Biochemist: A lone cysteine sits among the helices at this site on caspase recruitment domain-containing protein 19, from Euteleosteomorpha. Here is the target, possibly just one domain: MTDLDDYHEQLQKDAHFLCSDQRMDTELVDRLVLQLNRIYPQILSDKEAHRFRNQSVPTKVRLAELLKHLNEKGEESCHEFYRGLHIHAEDIYYSLPSRVRQRGENT

The starting nanobody, numbered sequentially rather than by an antibody scheme, is: DVQLVESGGGLVQPGGSLRLSCAASESISSVLFLAWYRQGPGEQRELVAVIFKNGDKFYADSVKGRFTISRDNAKNMVYLLMSNLRPEDTAVYYCNRFSPNPWGQGTQVTVSS

Predicted starting complex, target first:
């Protein structure tokens, strides 16, 4: 992997968009958390997945804390988040500031 | 990295109040969120309160109604006003932001019965 922008840098660039986009709803965030918990090796432990799926916490807060947590865990964790987003929400994935710039599609 | 320095902790009786301060070395107005966390002896660090860029706030259930997070962008300060303190609020309190940032030394709050 020889990206000019590391995945954690991309996540920092994309975080405002992700936390503000209405398409990042409760169902999608839950699906992403579950994928990160169920892949091998686990990105999220069972305890962490339970934490980020706590329905008493607003989805925006859960997403923000999830993204911070993944940044702190490191590059592989950030990479797997993007992989999950690409699988589950391709339209959001290609709309991200980091992806639009890399594809060179703006003017 | 932004330096975030916590202060304002101390020893207080149950029912008392304290205001914690977090001084930032750079502008905080564009940061996605700033938050206060706390860590009791032998415990994991837990989220206490969040303030988002757009002004939205969140509080953990254990502190809701007793704590207030606020910020002063002109002074690059974030505050946590703690009221009606209880012994279980005893912890080291930290502030931090979304982007990866070193944790500061924190500020000790001790509520003694």
């Amino acid at each position: 992997m020889t990206d000019l922008d590391d995945y954690h840098e991309q996540l920092q660039k994309d975080a405002h968009f992700l936390c503000s986009d209405q398409r990042m709803d409760t169902e999608l965030v839950d699906r992403l958390v579950l994928q990160l918990n169920r892949i091998y090796p686990q990105i999220l432990s069972d305890k962490e997945a339970h934490r980020f799926r706590n329905q008493s916490v607003p989805t925006k807060v859960r997403l923000a804390e999830l993204l911070k947590h993944l940044n702190e865990k490191g590059e592989e964790s950030c990479h797997e988040f993007y992989r999950g987003l690409h699988i589950h929400a391709e339209d959001i994935y290609y709309s991200l500031p980091s992806r639009v710039r890399q594809r060179g599609e703006n003017t | 990295d932004v330096q975030l320095v916590e202060s304002g902790g101390g020893l207080v009786q149950p029912g008392g109040s304290l205001r914690l301060s977090c001084a930032a070395s750079e502008s905080i107005s564009s940061v996605l969120f700033l938050a206060w966390y706390r860590q009791g002896p032998g415990e994991q660090r837990e989220l206490v309160a969040v303030i988002f860029k757009n002004g939205d706030k969140f509080y953990a259930d254990s502190v809701k109604g007793r704590f207030t997070i606020s910020r002063d962008n002109a002074k690059n300060m974030v505050y946590l006003l703690m009221s009606n303190l209880r012994p279980e609020d005893t912890a080291v309190y930290y502030c931090n932001r979304f982007s990866p940032n070193p944790w500061g030394q924190g500020t000790q709050v001790t509520v003694s019965s």

How do they meet?

Structural biologist: Every structure and binding effect here is computed, not measured. The binder's loops cover the target's helical stretch around that cysteine, Cys19, and another running from Lys60 to Asn71. Binder framework residues Tyr37 and Leu47 meet target Glu65.

Biochemist: The first candidate has p.Phe52Tyr and p.Phe58Tyr in CDR2. What do those rings touch?

Structural biologist: Phe52 rests on target Lys60, Val61 and Ala64, and Phe58 on target Pro58 and Val61. Predicted affinity falls sharply, and no reliable pose emerges. A hydroxyl may be costly to bury on this largely nonpolar patch, though either mutation could be responsible.

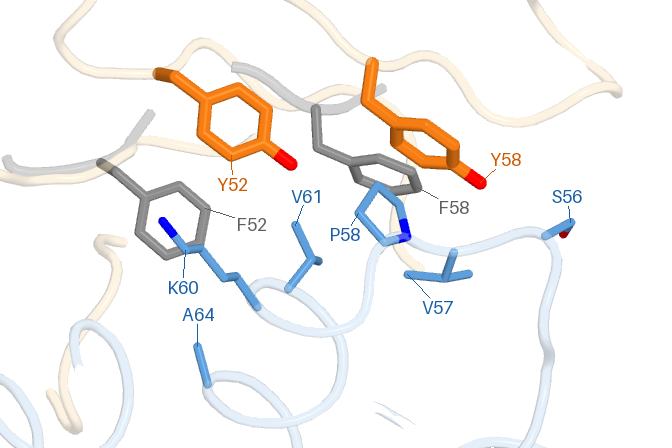
Mutations p.Phe52Tyr and p.Phe58Tyr near target Pro58, Lys60, Val61 and Ala64, with old side chains gray, new ones orange and target residues blue. These views use one predicted model apiece and draw its polar contacts as dashes; some don't hold up in repeat predictions, and the text doesn't count them.

Biochemist: What about p.Leu32Trp in CDR1 with p.Phe98Leu in CDR3?

Structural biologist: Leu32 touches target Ala15, His16 and Cys19; Phe98 touches target Gln12, Ala15, Leu67 and Lys68. Predicted affinity is essentially unchanged, so the starting design stays. Trp32 keeps His16 and Cys19, while Leu98 meets Ala15, Ala64 and Lys68. Both remain hydrophobic, which may suffice, although opposing effects could cancel.

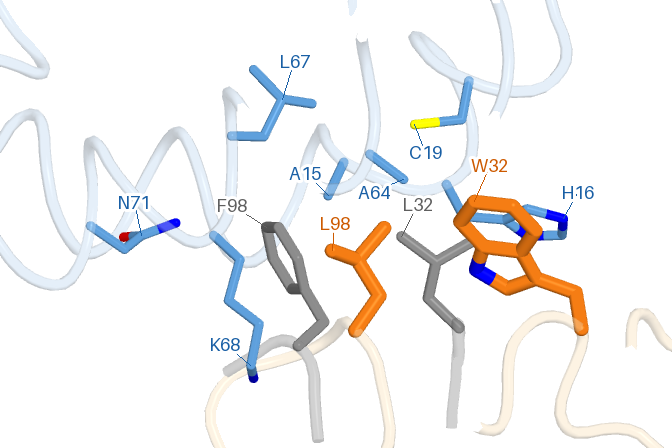
Mutations p.Leu32Trp and p.Phe98Leu near target Ala15, His16, Cys19 and Lys68.

Biochemist: And p.Leu32Tyr with p.Phe58Asp?

Structural biologist: These replace the leucine against target Cys19 and the ring against target Pro58 and Val61. The candidate ranks worse, with no dependable placement. A carboxylate is plausibly a poor partner for proline and valine.

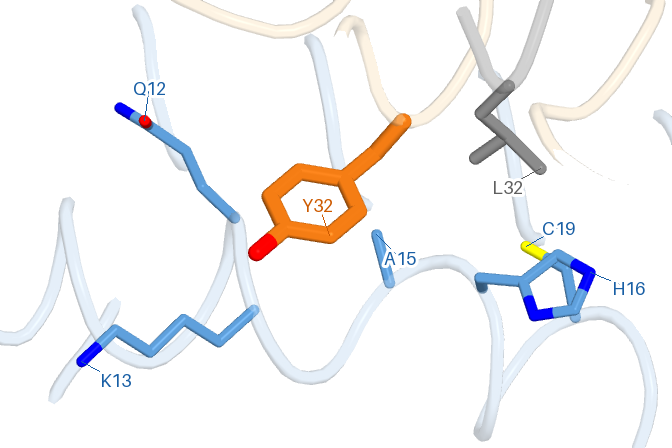
Mutation p.Leu32Tyr near target Ala15, His16 and Cys19.

Biochemist: What happens with p.Phe52Ile and p.Ser99His?

Structural biologist: Phe52 covers target Lys60, Val61 and Ala64, while CDR3's Ser99 only grazes target Gln12 and Lys68. The candidate is predicted to bind more weakly. His99 makes a backbone hydrogen bond with Lys68, but Ile52 has no lasting contact. A short, branched side chain probably cannot span what the ring does.

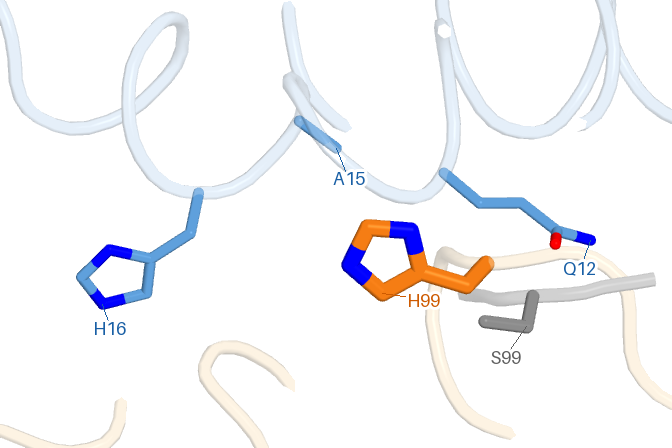
Mutation p.Ser99His near target Gln12, Ala15 and His16.

Biochemist: Take p.Leu32Ile, p.Phe52Trp, p.Lys53Tyr and p.Pro100Tyr together.

Structural biologist: Leu32 and Phe52 flank each other's target patches, around Cys19 and Val61 respectively. Lys53 touches target His16, and Pro100 target Gln12 and Asn71. This combination underperforms in silico. Its pose is uncertain, so crowding by the larger rings is only a guess.

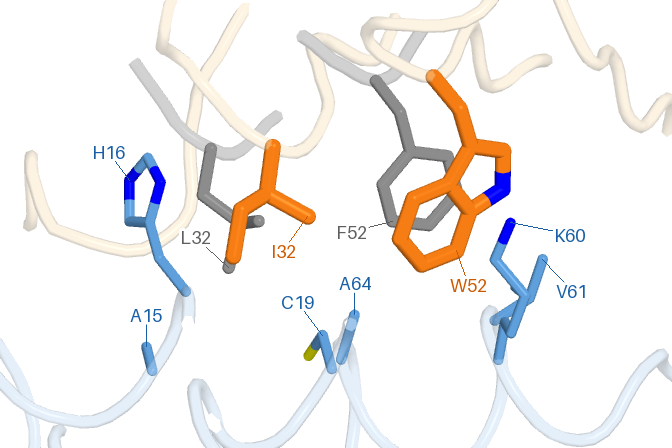
Mutations p.Leu32Ile and p.Phe52Trp near target His16, Cys19, Lys60 and Val61.

Biochemist: How about p.Leu32Ala, p.Phe52Arg, p.Lys53Ser and p.Phe98Leu?

Structural biologist: The original residues cover target Cys19, Val61, His16 and Leu67, respectively. Predicted affinity decreases steeply, and no convincing complex forms. Likely liabilities are lost hydrophobic surface and an arginine near the target's positive Lys60.

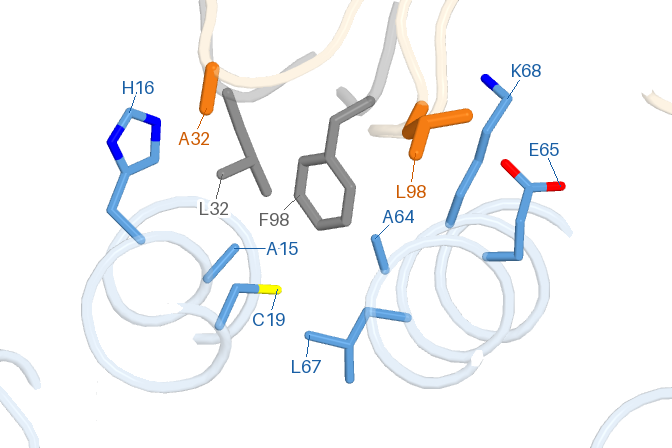
Mutations p.Leu32Ala and p.Phe98Leu, overlaid on the earlier design's pose, near target Ala15, Cys19, Leu67 and Lys68.

Biochemist: Next come p.Phe33Ser, p.Lys53Arg, p.Arg97Leu and p.Pro100His.

Structural biologist: CDR1's Phe33 lies on target Ala64 and Lys68, and Arg97 has a backbone hydrogen bond with Lys68. Lys53 meets target His16, and Pro100 target Gln12 and Asn71. The candidate ranks worse and lacks a trustworthy pose. Losing the ring, or proline's restraint on CDR3, could contribute.

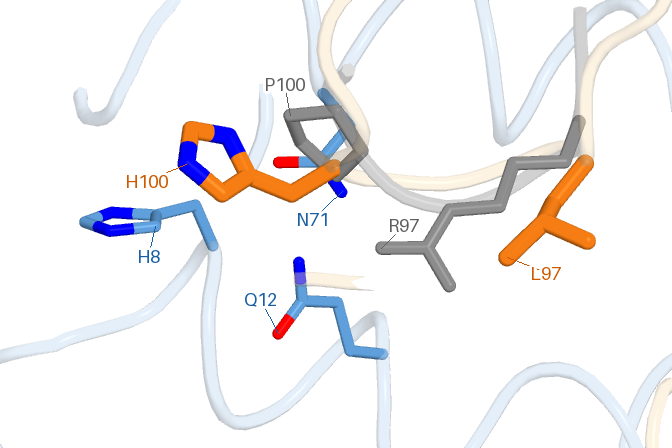
Mutations p.Arg97Leu and p.Pro100His near target His8, Gln12 and Asn71.

Biochemist: And p.Phe58Asp paired with p.Phe98Met?

Structural biologist: One ring covers target Pro58 and Val61; the other reaches target Ala15 and Leu67. Predicted affinity falls a long way, with no settled pose. Since the earlier Leu98 candidate with Trp32 holds its rank, I suspect the aspartate more, without clearing methionine.

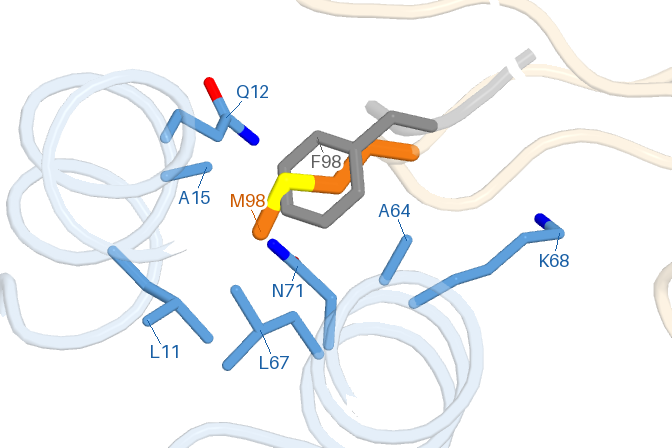
Mutation p.Phe98Met near target Ala15, Leu67 and Lys68.

Biochemist: What do p.Phe33Tyr and p.Asp56Tyr do?

Structural biologist: Phe33 contacts target Ala64 and Lys68, and CDR2's Asp56 forms a salt bridge with target Lys60. Predicted affinity rises, making this the best design so far. Tyr33 keeps Ala64 and hydrogen-bonds to target Glu65, while Tyr56 just brushes target Pro58 and Val61. That salt bridge is evidently dispensable here, but neither tyrosine can take the credit alone.

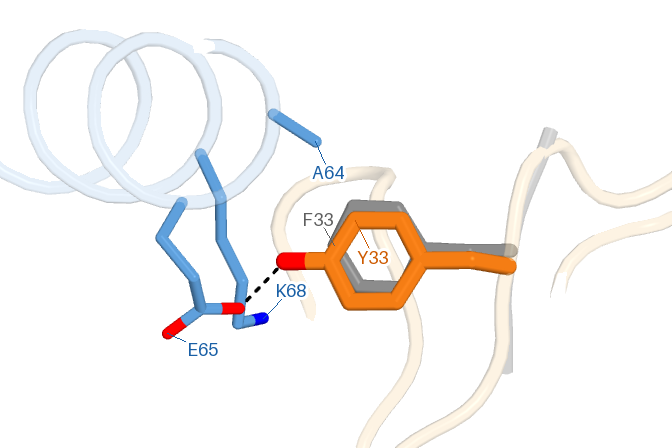
Mutation p.Phe33Tyr near target Ala64, Glu65 and Lys68.

Biochemist: From there, what about p.Tyr33Arg and p.Tyr56Leu?

Structural biologist: Tyr33 holds target Ala64 and Glu65, while Tyr56 has only glancing contacts. This candidate is predicted to bind much more weakly and has no reliable pose. Arginine might pair with Glu65, but it removes a ring and brings positive charge near target Lys68.

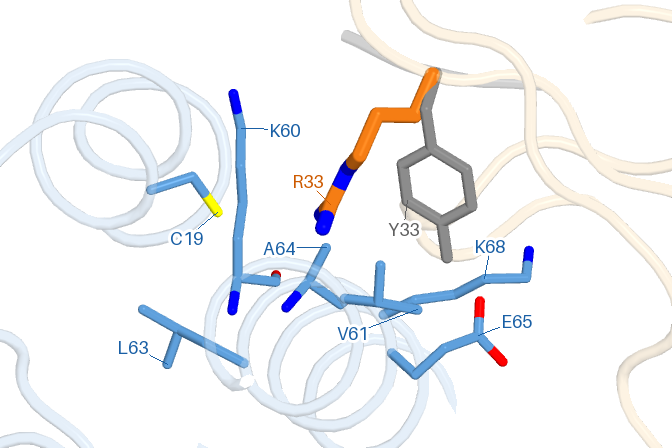
Mutation p.Tyr33Arg, overlaid on the earlier design's pose, near target Ala64, Glu65 and Lys68.

Biochemist: Consider p.Lys53Ile, p.Asn54Asp, p.Phe58Tyr and p.Phe98Trp.

Structural biologist: Lys53 skims target His16, and Asn54 target Lys60. Phe58 sits on target Val57, Pro58 and Val61, and Phe98 on target Ala15, Leu67 and Lys68. The candidate outperforms in silico and becomes the best design so far.

Trp98 adds target Leu11, Gln12 and Ala64, hydrogen-bonds to Ala64's backbone, and makes a backbone hydrogen bond with Lys68. Tryptophan offers both a broader face and an NH donor, which plausibly suits this spot between helices. Asp54 forms a salt bridge with Lys60, which binder Tyr56 now also contacts. Ile53 still only skims His16, and Tyr58 keeps Pro58 and Val61. The gain belongs to the set, though Tyr58's acceptance here points to Tyr52 as the first candidate's likelier problem.

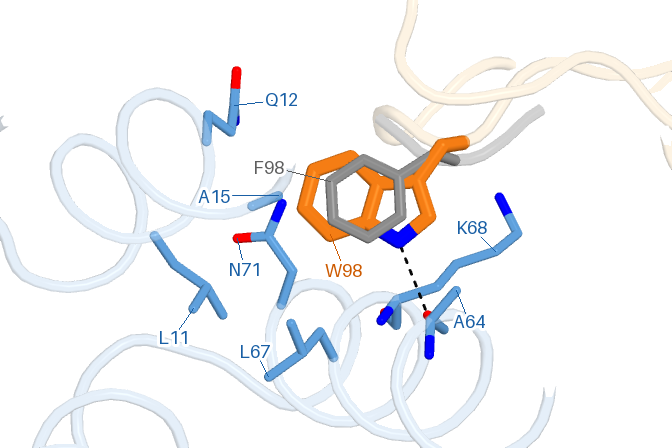
Mutation p.Phe98Trp near target Leu11, Gln12, Ala15, Ala64, Leu67 and Lys68.

Biochemist: On that background, how do p.Phe52Met and p.Tyr58Gly fare?

Structural biologist: Both rings lie against target Val61, with Phe52 also on Lys60 and Ala64, and Tyr58 on Pro58. The candidate ranks far worse. Met52 touches target Cys19 and Lys60, and Gly58 hardly reaches Val61. Binder Leu47 and Val50 now meet that valine, but apparently cannot replace the aromatic cover.

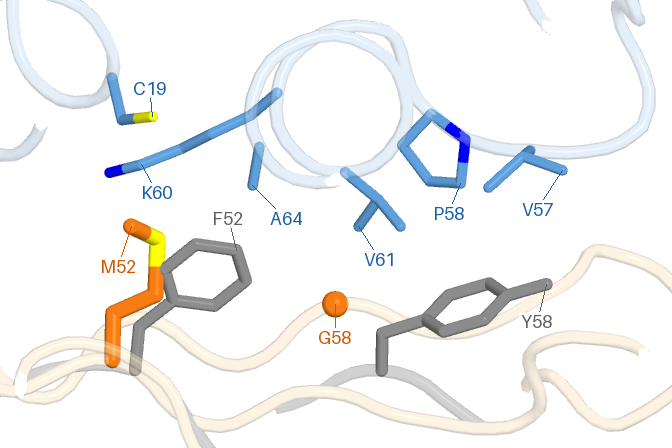
Mutations p.Phe52Met and p.Tyr58Gly near target Cys19, Pro58, Lys60 and Val61.

Biochemist: And p.Ser30Gly with p.Tyr33Gly, both in CDR1?

Structural biologist: Ser30 has no persistent contact, whereas Tyr33 engages target Ala64 and Glu65. Predicted affinity decreases. Neither glycine holds the target, and binder Trp98 loses target Gln12 and Ala15 while gaining a hydrogen bond to Glu65. The missing ring may let it shift, and glycines may loosen the loop.

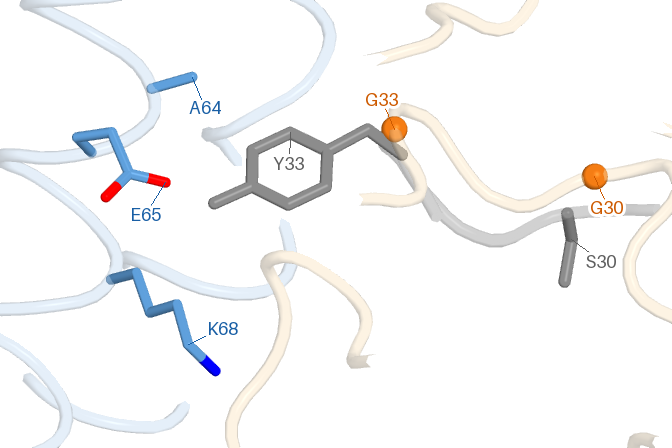
Mutations p.Ser30Gly and p.Tyr33Gly near target Ala64, Glu65 and Lys68.

Biochemist: What of p.Ser30Ala, p.Val31Ser, p.Tyr33Ser and p.Tyr56Pro?

Structural biologist: Ser30 and Val31 make no steady contact; Tyr33 meets target Ala64 and Glu65, and Tyr56 target Lys60. Predicted affinity falls heavily. None of the new CDR1 residues engages the target, Pro56 scarcely reaches Lys60, and binder Trp98 loses its backbone hydrogen bond with target Lys68. Lost aromatic packing again seems likely to contribute.

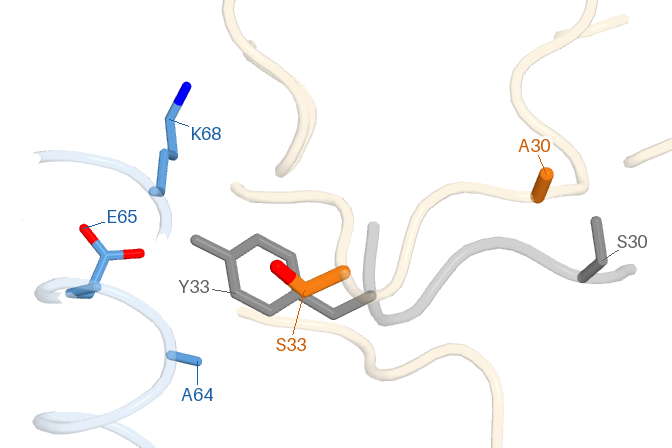
Mutations p.Ser30Ala and p.Tyr33Ser near target Ala64, Glu65 and Lys68.

Biochemist: Suppose the mutations are p.Ser29Ala and p.Tyr33Phe.

Structural biologist: CDR1's Ser29 has no stable contact, and Tyr33 touches target Ala64 and hydrogen-bonds to Glu65. The candidate ranks about level, so the best design so far stays. Ala29 stays out of contact, and Phe33 rests on Ala64 and target Lys68 without the hydrogen bond. The ring seems to matter more than its hydroxyl.

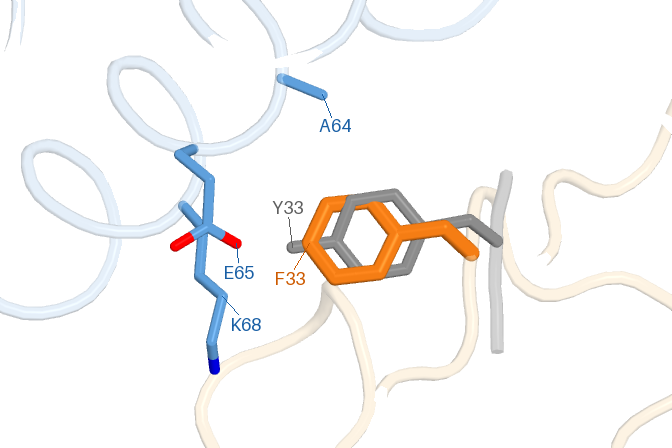
Mutation p.Tyr33Phe near target Ala64, Glu65 and Lys68.

Biochemist: What about p.Leu32Tyr with p.Phe52Leu?

Structural biologist: Leu32 now contacts target Ala15 and His16, and Phe52 target Lys60, Val61 and Ala64. This pair underperforms in silico. Tyr32 keeps the leucine's partners, but Leu52 retains only Lys60, and binder Trp98 loses its backbone hydrogen bond with target Lys68. Reduced cover of Val61 and Ala64 is a plausible cause.

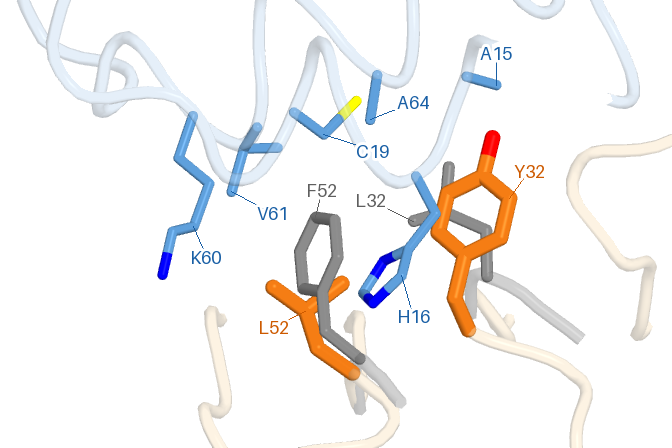
Mutations p.Leu32Tyr and p.Phe52Leu near target Ala15, His16, Lys60, Val61 and Ala64.

Biochemist: And p.Val31Asp with p.Tyr33Phe?

Structural biologist: Val31 has no regular partner, while Tyr33 has target Ala64 and Glu65. The candidate is predicted to bind more tightly and becomes the best design so far. Phe33 lies on Ala64 and target Lys68, and binder Leu32 gains packing against Ala64 as Trp98 loses it. Since p.Tyr33Phe makes little difference alongside p.Ser29Ala, Asp31 may be helping. Yet it makes no steady contact, so the contacts leave the gain unexplained.

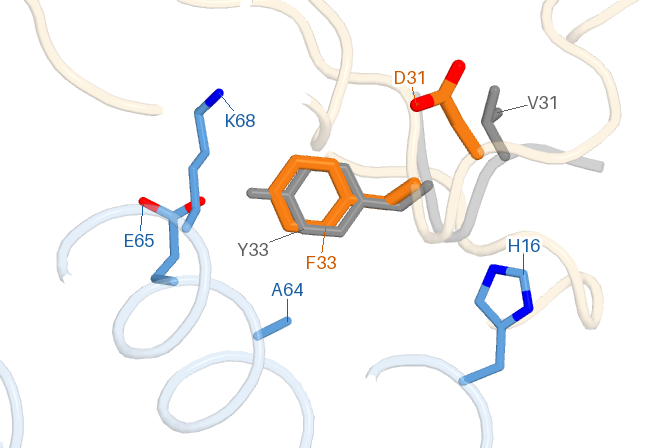
Mutations p.Val31Asp and p.Tyr33Phe near target His16, Ala64, Glu65 and Lys68.

Biochemist: Which design comes out best overall?

Structural biologist: That one, which ranks far better than the start and has a confidently predicted interface. It carries p.Val31Asp, p.Lys53Ile, p.Asn54Asp, p.Asp56Tyr, p.Phe58Tyr and p.Phe98Trp, with position 33 back to phenylalanine.

Its sequence is: DVQLVESGGGLVQPGGSLRLSCAASESISSDLFLAWYRQGPGEQRELVAVIFIDGYKYYADSVKGRFTISRDNAKNMVYLLMSNLRPEDTAVYYCNRWSPNPWGQGTQVTVSS

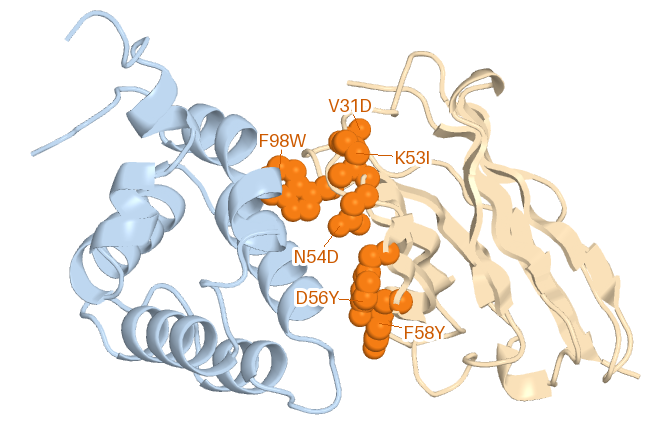
The whole final complex, with the target pale blue, the binder pale orange and side chains that differ from the start as orange spheres.

Biochemist: So what does this target want from a binder?

Structural biologist: The predictions favor aromatic cover of its helices. That means phenylalanine at binder position 52 over target Lys60, Val61 and Ala64; phenylalanine or tyrosine at 33 over Ala64; and either ring at 58 over Pro58 and Val61. The best combination also puts Trp98 against target Gln12, Ala15, Leu67 and Lys68, Leu32 against His16 and Cys19, and Asp54 with Tyr56 against Lys60.

Because the mutations come in groups, individual preferences remain inferences. Still, the predictions disfavor glycine, serine or arginine at binder position 33, aspartate or glycine at 58, and replacing Phe52, since every candidate that does so ranks worse.